Side-chain requirements for a minibinder against an Oceanicaulis DUF2383 protein

The target is a DUF2383 domain-containing protein from Oceanicaulis, of which the sequence used here may be one domain. Its site is a mostly helical surface where leucine, methionine and phenylalanine side chains lie among charged residues.

Target sequence: MEVLMGHQTAQSLNNIIPILIDSRRGYEMAADLCDDDYVHKAKFLKKIAERAAITAEFQAHVRLQGEEPKEKGGPLGKLHRMLTGMSKNFGSEEKTALKAIDDGEAFLQQACETELEKDDVDSVGRNLLKQALSSAKSGESYAEAEAEAEAES

Starting minibinder, 65 residues: MSWKKKVYKLAVDFTNHMLPYSYQNDPELDEDIDELVRMIKNGEDVDEIEAFMKRVEEKYAARRR

Backbone model:
Amino acid sequence: MEVLMGHQTAQSLNNIIPILIDSRRGYEMAADLCDDDYVHKAKFLKKIAERAAITAEFQAHVRLQGEEPKEKGGPLGKLHRMLTGMSKNFGSEEKTALKAIDDGEAFLQQACETELEKDDVDSVGRNLLKQALSSAKSGESYAEAEAEAEAES
Amino acid sequence: MSWKKKVYKLAVDFTNHMLPYSYQNDPELDEDIDELVRMIKNGEDVDEIEAFMKRVEEKYAARRR
Repeated sequence: MEVLMGHQTAQSLNNIIPILIDSRRGYEMAADLCDDDYVHKAKFLKKIAERAAITAEFQAHVRLQGEEPKEKGGPLGKLHRMLTGMSKNFGSEEKTALKAIDDGEAFLQQACETELEKDDVDSVGRNLLKQALSSAKSGESYAEAEAEAEAES
Repeated sequence: MSWKKKVYKLAVDFTNHMLPYSYQNDPELDEDIDELVRMIKNGEDVDEIEAFMKRVEEKYAARRR
């Protein structure tokens, strides 16, 4: 029972870790684009730190189950980095970053909810998933509100 | 619309469509993304890039779990 739950917990957390890593990188790229917008940059830097801390806790709990934690984001990362570079020439870089953040936060939220519907994650793992979910909901609300306030397409 | 803007918009849509498949531990997707990046860096025709994107999207959608 406990060995099986530990394995299932590690699997659930490892399903989320690459998404957390990609989300953090998205905020890092957004922060790099906001050199002259210190309000947005400070908010992105805070979110970067929050995601790094959550990711480290996920990885630590995976290790406690005797499993190897994921260390890399998903394969779309190199396309995402190229798109950010391309957008620098369009004069809408901040809006692009806010939309990418909004879409990524919605996906992270859905992924966390999917793992929380399973009955086979231990109580620490469930608490970690709830922390990631809460963080995604907070980030989505901020990015959506800022995107609407700045929206010109 | 310039080639760069057209490709950018297509690639954003492609990224959004591929998010559900990107975390399913499919190493073939990494190779497909490498090829897409190569096509874009080489400045290939917009229609060829779009056709490739659609073939990739269809391939992974057909692999329902």

Initially, the binder's first helix lies along target L76, L79, L83, M86 and F90. In the following loop, binder Y23 rests against target P18, I19, G74 and F107 and hydrogen-bonds to D22. The second helix covers target P75, K78 and M82. Each variant is made from, and compared with, the best design so far, called the working design. All structures and outcomes are computed, and none is measured.

(1) K4W/K5E/V37F is predicted to bind about as well as the starting design, which is retained. Binder W4 keeps target M86 and trades F90 for N89, while binder E5 and F37 still meet target F90 and M82, respectively. The larger rings mostly cover surface that is already in use.

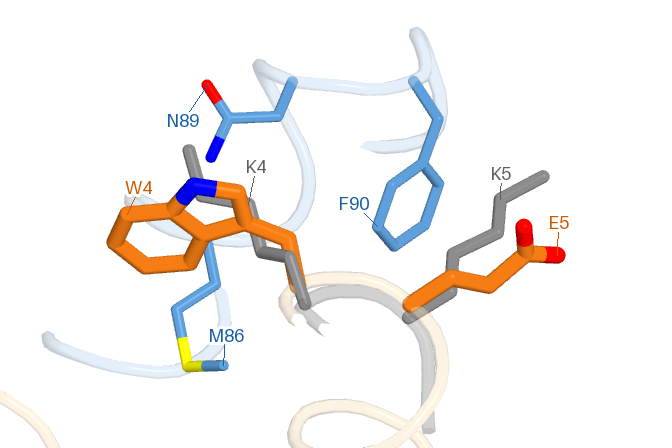
K4W/K5E near target M86, N89 and F90, with old side chains gray, new ones orange and target residues blue. Only one of the repeated predictions is pictured each time, with dashes for its possible hydrogen bonds; a bond that most other predictions lack is treated as absent in the text.

(2) S22A/I33Y/I40V is a poorer predicted binder. The original side chains contact target L76, K78 and M82, but the variant cannot be placed reliably, so its contacts offer no explanation.

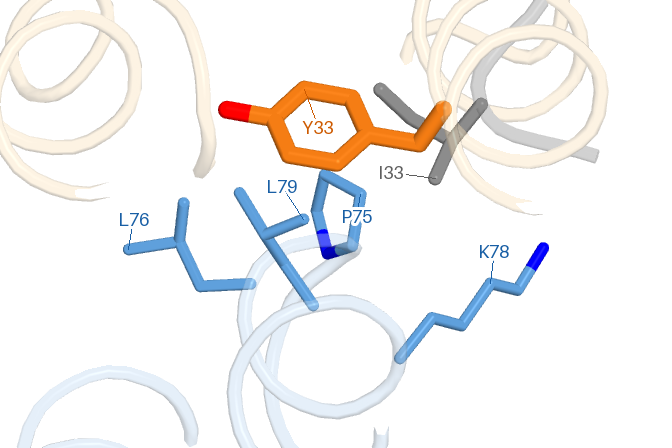
I33Y beside target P75, L76, K78 and L79.

(3) T15Y/L19I/N25D leaves predicted binding essentially unchanged and is not kept. Binder Y15 spreads over target L76, L79, H80 and L83, binder I19 adds target G104, and binder D25 pairs with target K70. However, binder Y23 loses its hydrogen bond to target D22, which may offset these gains.

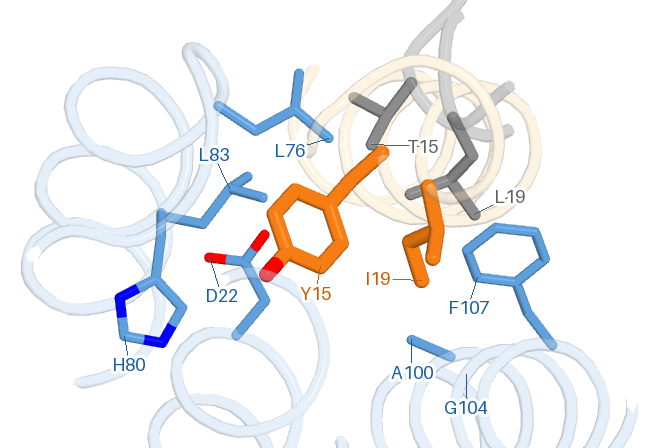
T15Y/L19I with target L76, H80, L83, G104 and F107.

(4) F14G/Y23R/N25D is predicted to bind worse. It removes the binder's F14 ring from target L79 and its Y23 ring from the patch around target I19. Lost packing and a helix loosened by glycine are plausible causes, although there is no dependable model of the complex.

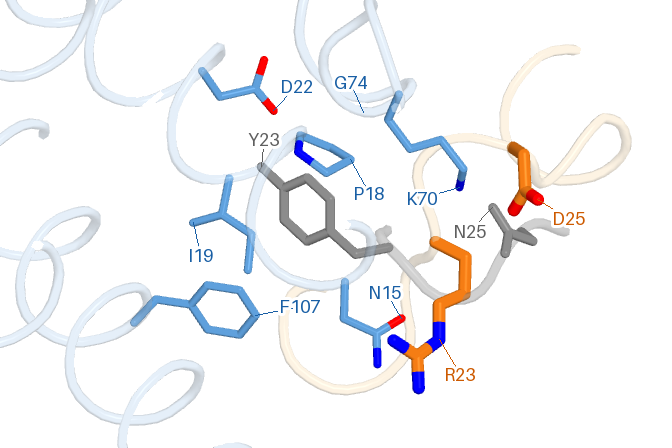
Y23R/N25D, laid onto the earlier design's pose, near target I19, D22, K70 and F107.

(5) Predicted binding also falls with N16Y/L29D/V37W. A charge replaces the binder leucine against target P75, and a bulky ring replaces the valine against target M82. Either could disturb a nonpolar contact, but how this variant sits is uncertain.

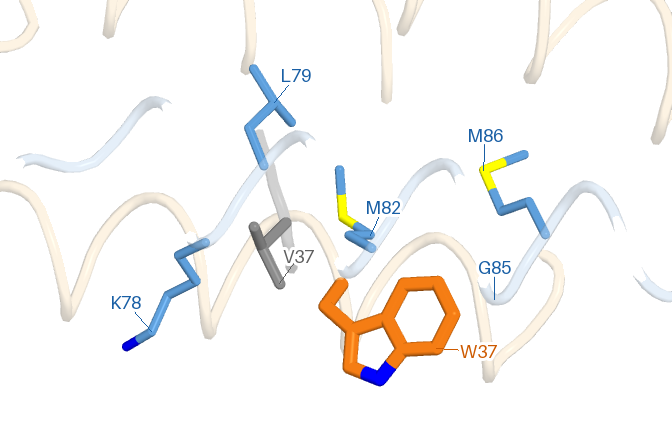
V37W near target K78, L79, M82 and M86.

(6) Y8F is predicted to bind better and becomes the working design. The binder's ring keeps target L83, M86, S87 and F90 and now also reaches M29, L33 and T96. A hydroxyl is costly to bury without a partner, so its removal probably lets the ring settle into this largely nonpolar pocket.

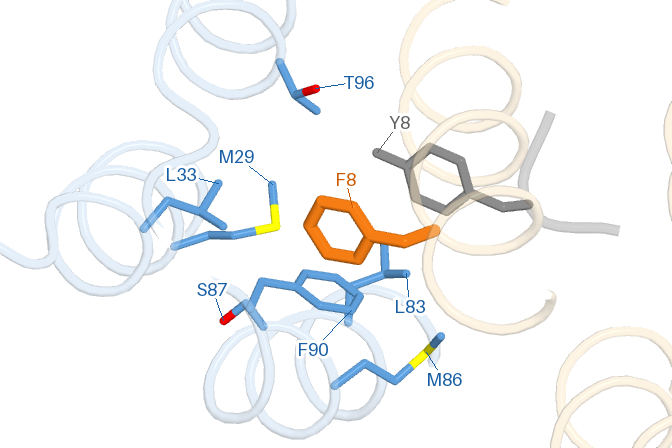
Y8F among target M29, L33, L83, F90 and T96.

(7) N16R/S22A/D30E is a better predicted binder, and all three changes are carried forward. Where binder N16 hydrogen-bonds to target D103, R16 forms a salt bridge and also lies against target K99 and A100. Binder A22 stays on target L76, while E30 gives up the salt bridge to target K78. The arginine may contribute, but its effect is not isolated.

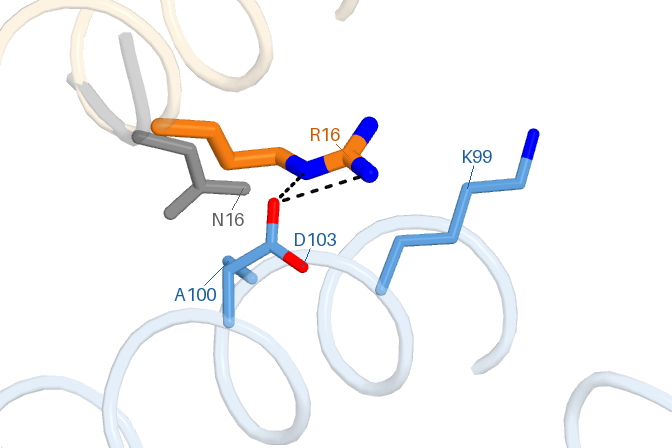
N16R beside target K99, A100 and D103.

(8) F8M/T15W/I33K is predicted to bind far worse. It takes the binder's ring out of the pocket, adds bulk beside target L79 and puts a charge where isoleucine meets target L76. No reliable arrangement emerges to distinguish these possible costs.

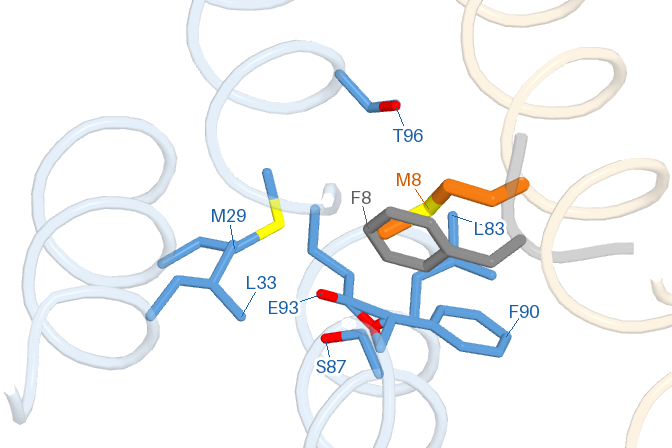
F8M among target M29, L33, L83, F90 and T96.

(9) T15S makes no clear difference to predicted binding, and the threonine stays. The binder's serine touches target L76 in place of L79, suggesting that the threonine's methyl group contributes little.

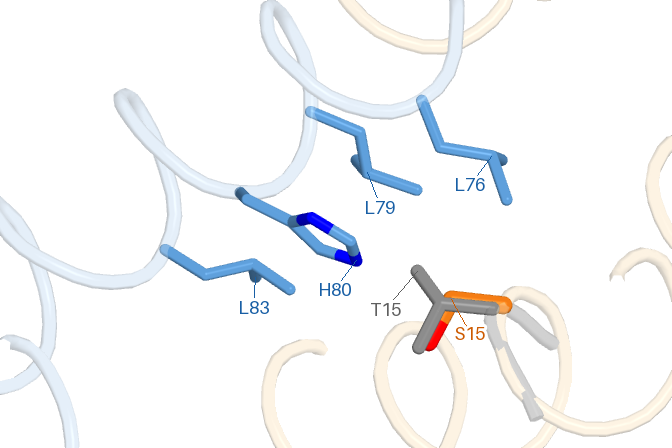
T15S near target L76, L79, H80 and L83.

(10) F8H/R16Q/A22S gives a poorer predicted binder. Binder H8 keeps the pocket contacts and adds hydrogen bonds to target T96 and the L83 backbone, while binder S22 remains on target L76. However, binder Q16 offers target D103 only a hydrogen bond, and binder K5 loses its salt bridge to target E93. The new bonds apparently do not repay these losses and the burial of a polar ring.

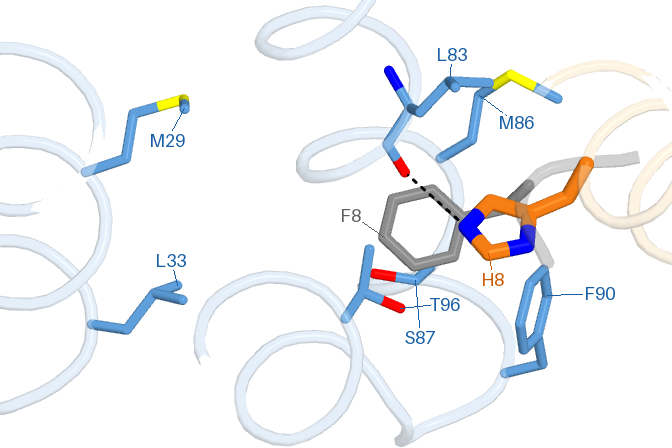
F8H among target L83, M86, S87, F90 and T96.

(11) R16E alone is predicted to bind worse. The binder's salt bridge to target D103 gives way to a close approach of like charges, and its contacts here with target K99 and A100 disappear. Repulsion is the likely explanation.

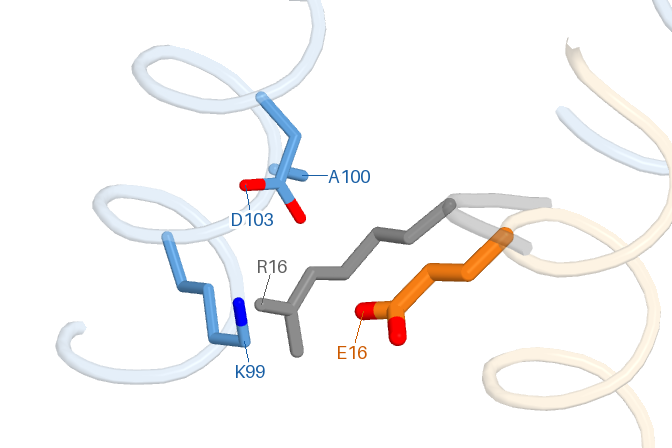
R16E beside target K99, A100 and D103.

(12) With V7L/F8R/D34S, predicted binding drops sharply. Binder R8 leaves target L83, M86 and T96 and instead hydrogen-bonds to the target backbone at S87 and F90, as might be expected of a charge avoiding a nonpolar pocket. Binder L7 only grazes target M86, and binder S34 reduces the salt bridge with target K78 to a hydrogen bond.

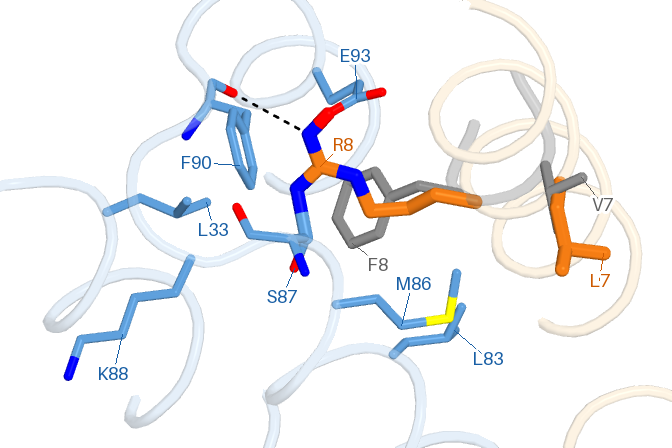
V7L/F8R near target L83, M86, S87, F90 and E93.

(13) K4I/R16K/P20K is a much poorer predicted binder. Although binder I4 adds contact with target M86 and N89, neither new lysine engages the target consistently, and binder K5 loses target E93. Keeping a positive charge at binder position 16 does not preserve the pairing with target D103 in this variant.

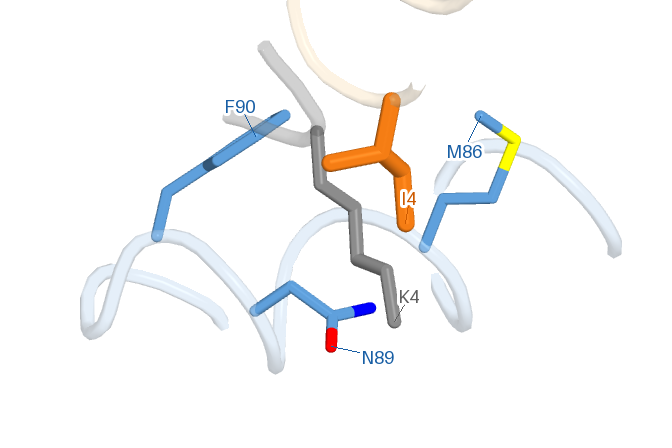
K4I beside target M86, N89 and F90.

(14) V37E is predicted to bind worse. The binder's valine rests on target L79 and M82, whereas glutamate keeps M82 but trades L79 for K78 without forming a salt bridge. This position seems to need a nonpolar side chain despite the nearby lysine.

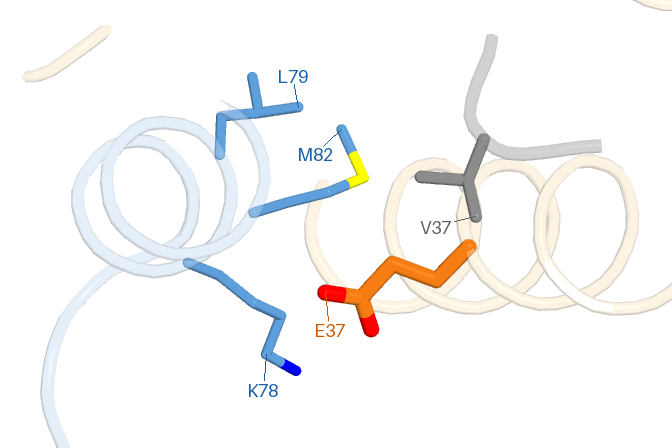
V37E beside target K78, L79 and M82.

(15) Predicted binding is far worse for K5R/A11G/Y23F. Binder F23 keeps target I19 and F107 but loses P18, G74 and the hydrogen bond to D22. Binder R5 switches from target E93 to E94, and G11 scarcely reaches target L83. The hydroxyl at binder position 23, unlike that at 8, appears useful, though the other changes may share the cost.

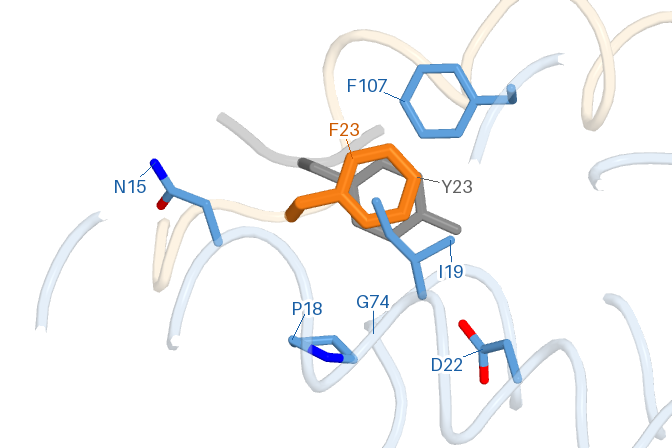
Y23F among target P18, I19, D22, G74 and F107.

(16) K5E/M18S/Y23K is a poorer predicted binder. Binder E5 loses the salt bridge to target E93, and neither S18 nor K23 of the binder holds a lasting contact. The binder shifts, bringing its Q24 against target P75 and L76, which apparently fails to replace the lost interactions.

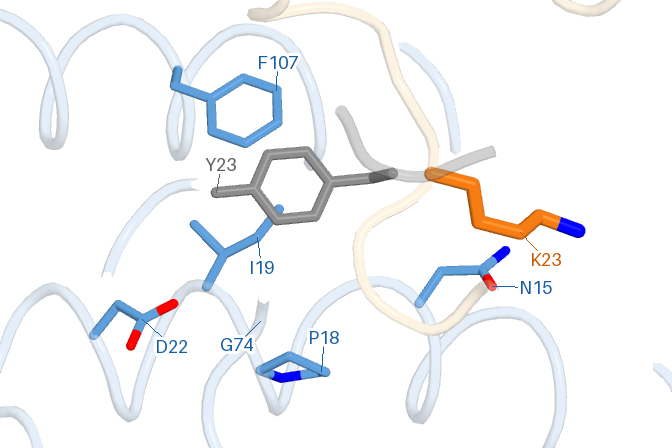
Y23K among target P18, I19, D22, G74 and F107.

(17) T15M/A22V/Y23V is predicted to bind far worse. Binder M15 adds target H80 and binder V22 adds target P75, but of the tyrosine's partners V23 retains only target I19. Binder F8 also loses target T96. Valine is probably too short to cover the loop's patch, although its effect is not separated from the others.

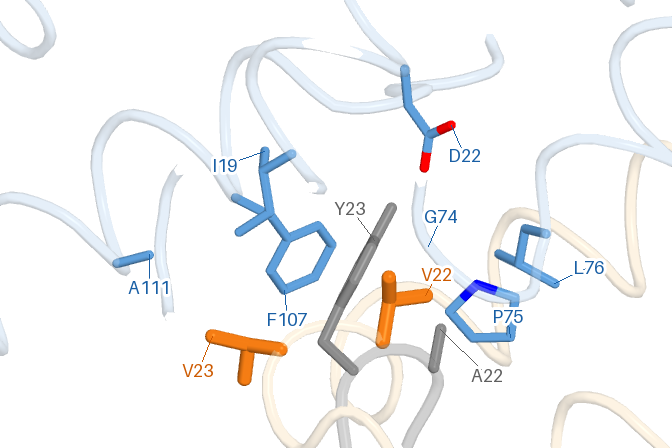
A22V/Y23V near target I19, D22, P75, L76 and F107.

(18) K4R/R16S/V37I is predicted to bind better and is adopted. Binder R4 keeps target F90, lies against M86 and hydrogen-bonds to that residue's backbone. Binder I37 adds target K78 to L79 and M82, while binder S16 holds target D103 through a hydrogen bond. No single change can be credited, but the salt bridge at position 16 is dispensable in this combination.

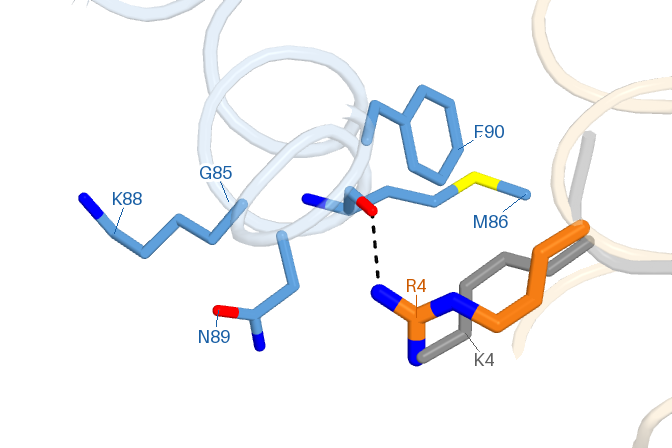
K4R near target G85, M86, N89 and F90.

This last variant is the best overall and is predicted to bind far better than the starting design, from which it differs by K4R/Y8F/N16S/S22A/D30E/V37I.

Final sequence: MSWRKKVFKLAVDFTSHMLPYAYQNDPELEEDIDELIRMIKNGEDVDEIEAFMKRVEEKYAARRR

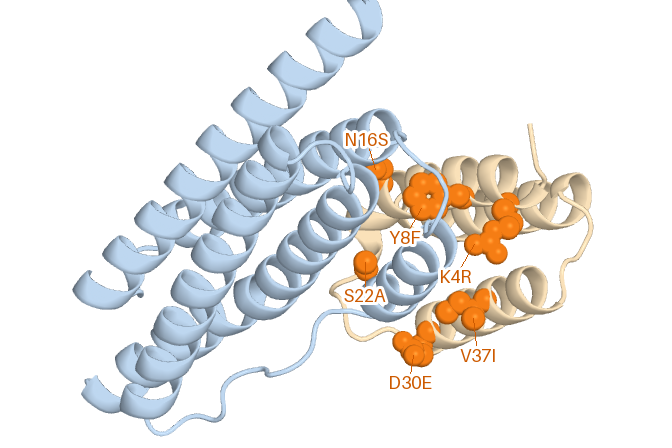
The final complex, with the target pale blue, the binder pale orange and side chains that differ from the start as orange spheres.

The predictions favor a binder with two distinct aromatic anchors. Position 8 suits phenylalanine, in the pocket lined by target M29, L33, L83, F90 and T96. Position 23 suits tyrosine, with its ring on target I19 and F107 and a hydrogen bond to D22. The first preference rests on an isolated change, whereas the second is inferred from combined changes, in which every replacement accompanies poorer predicted binding.

Around these anchors, the models favor nonpolar side chains over target L76, L79, M82 and M86, as supplied by binder F14, A22, L36, I37 and I40. Binder position 16 suits a partner for target D103, such as serine or arginine. At the edges of the final model, binder R4 bonds to the target backbone, binder K5 and K9 pair with target E93, and binder E30 and D34 pair with target K78. The predictions argue against glutamate at binder positions 16 and 37, polar or charged side chains at 8, and giving up either anchor for extra contacts elsewhere.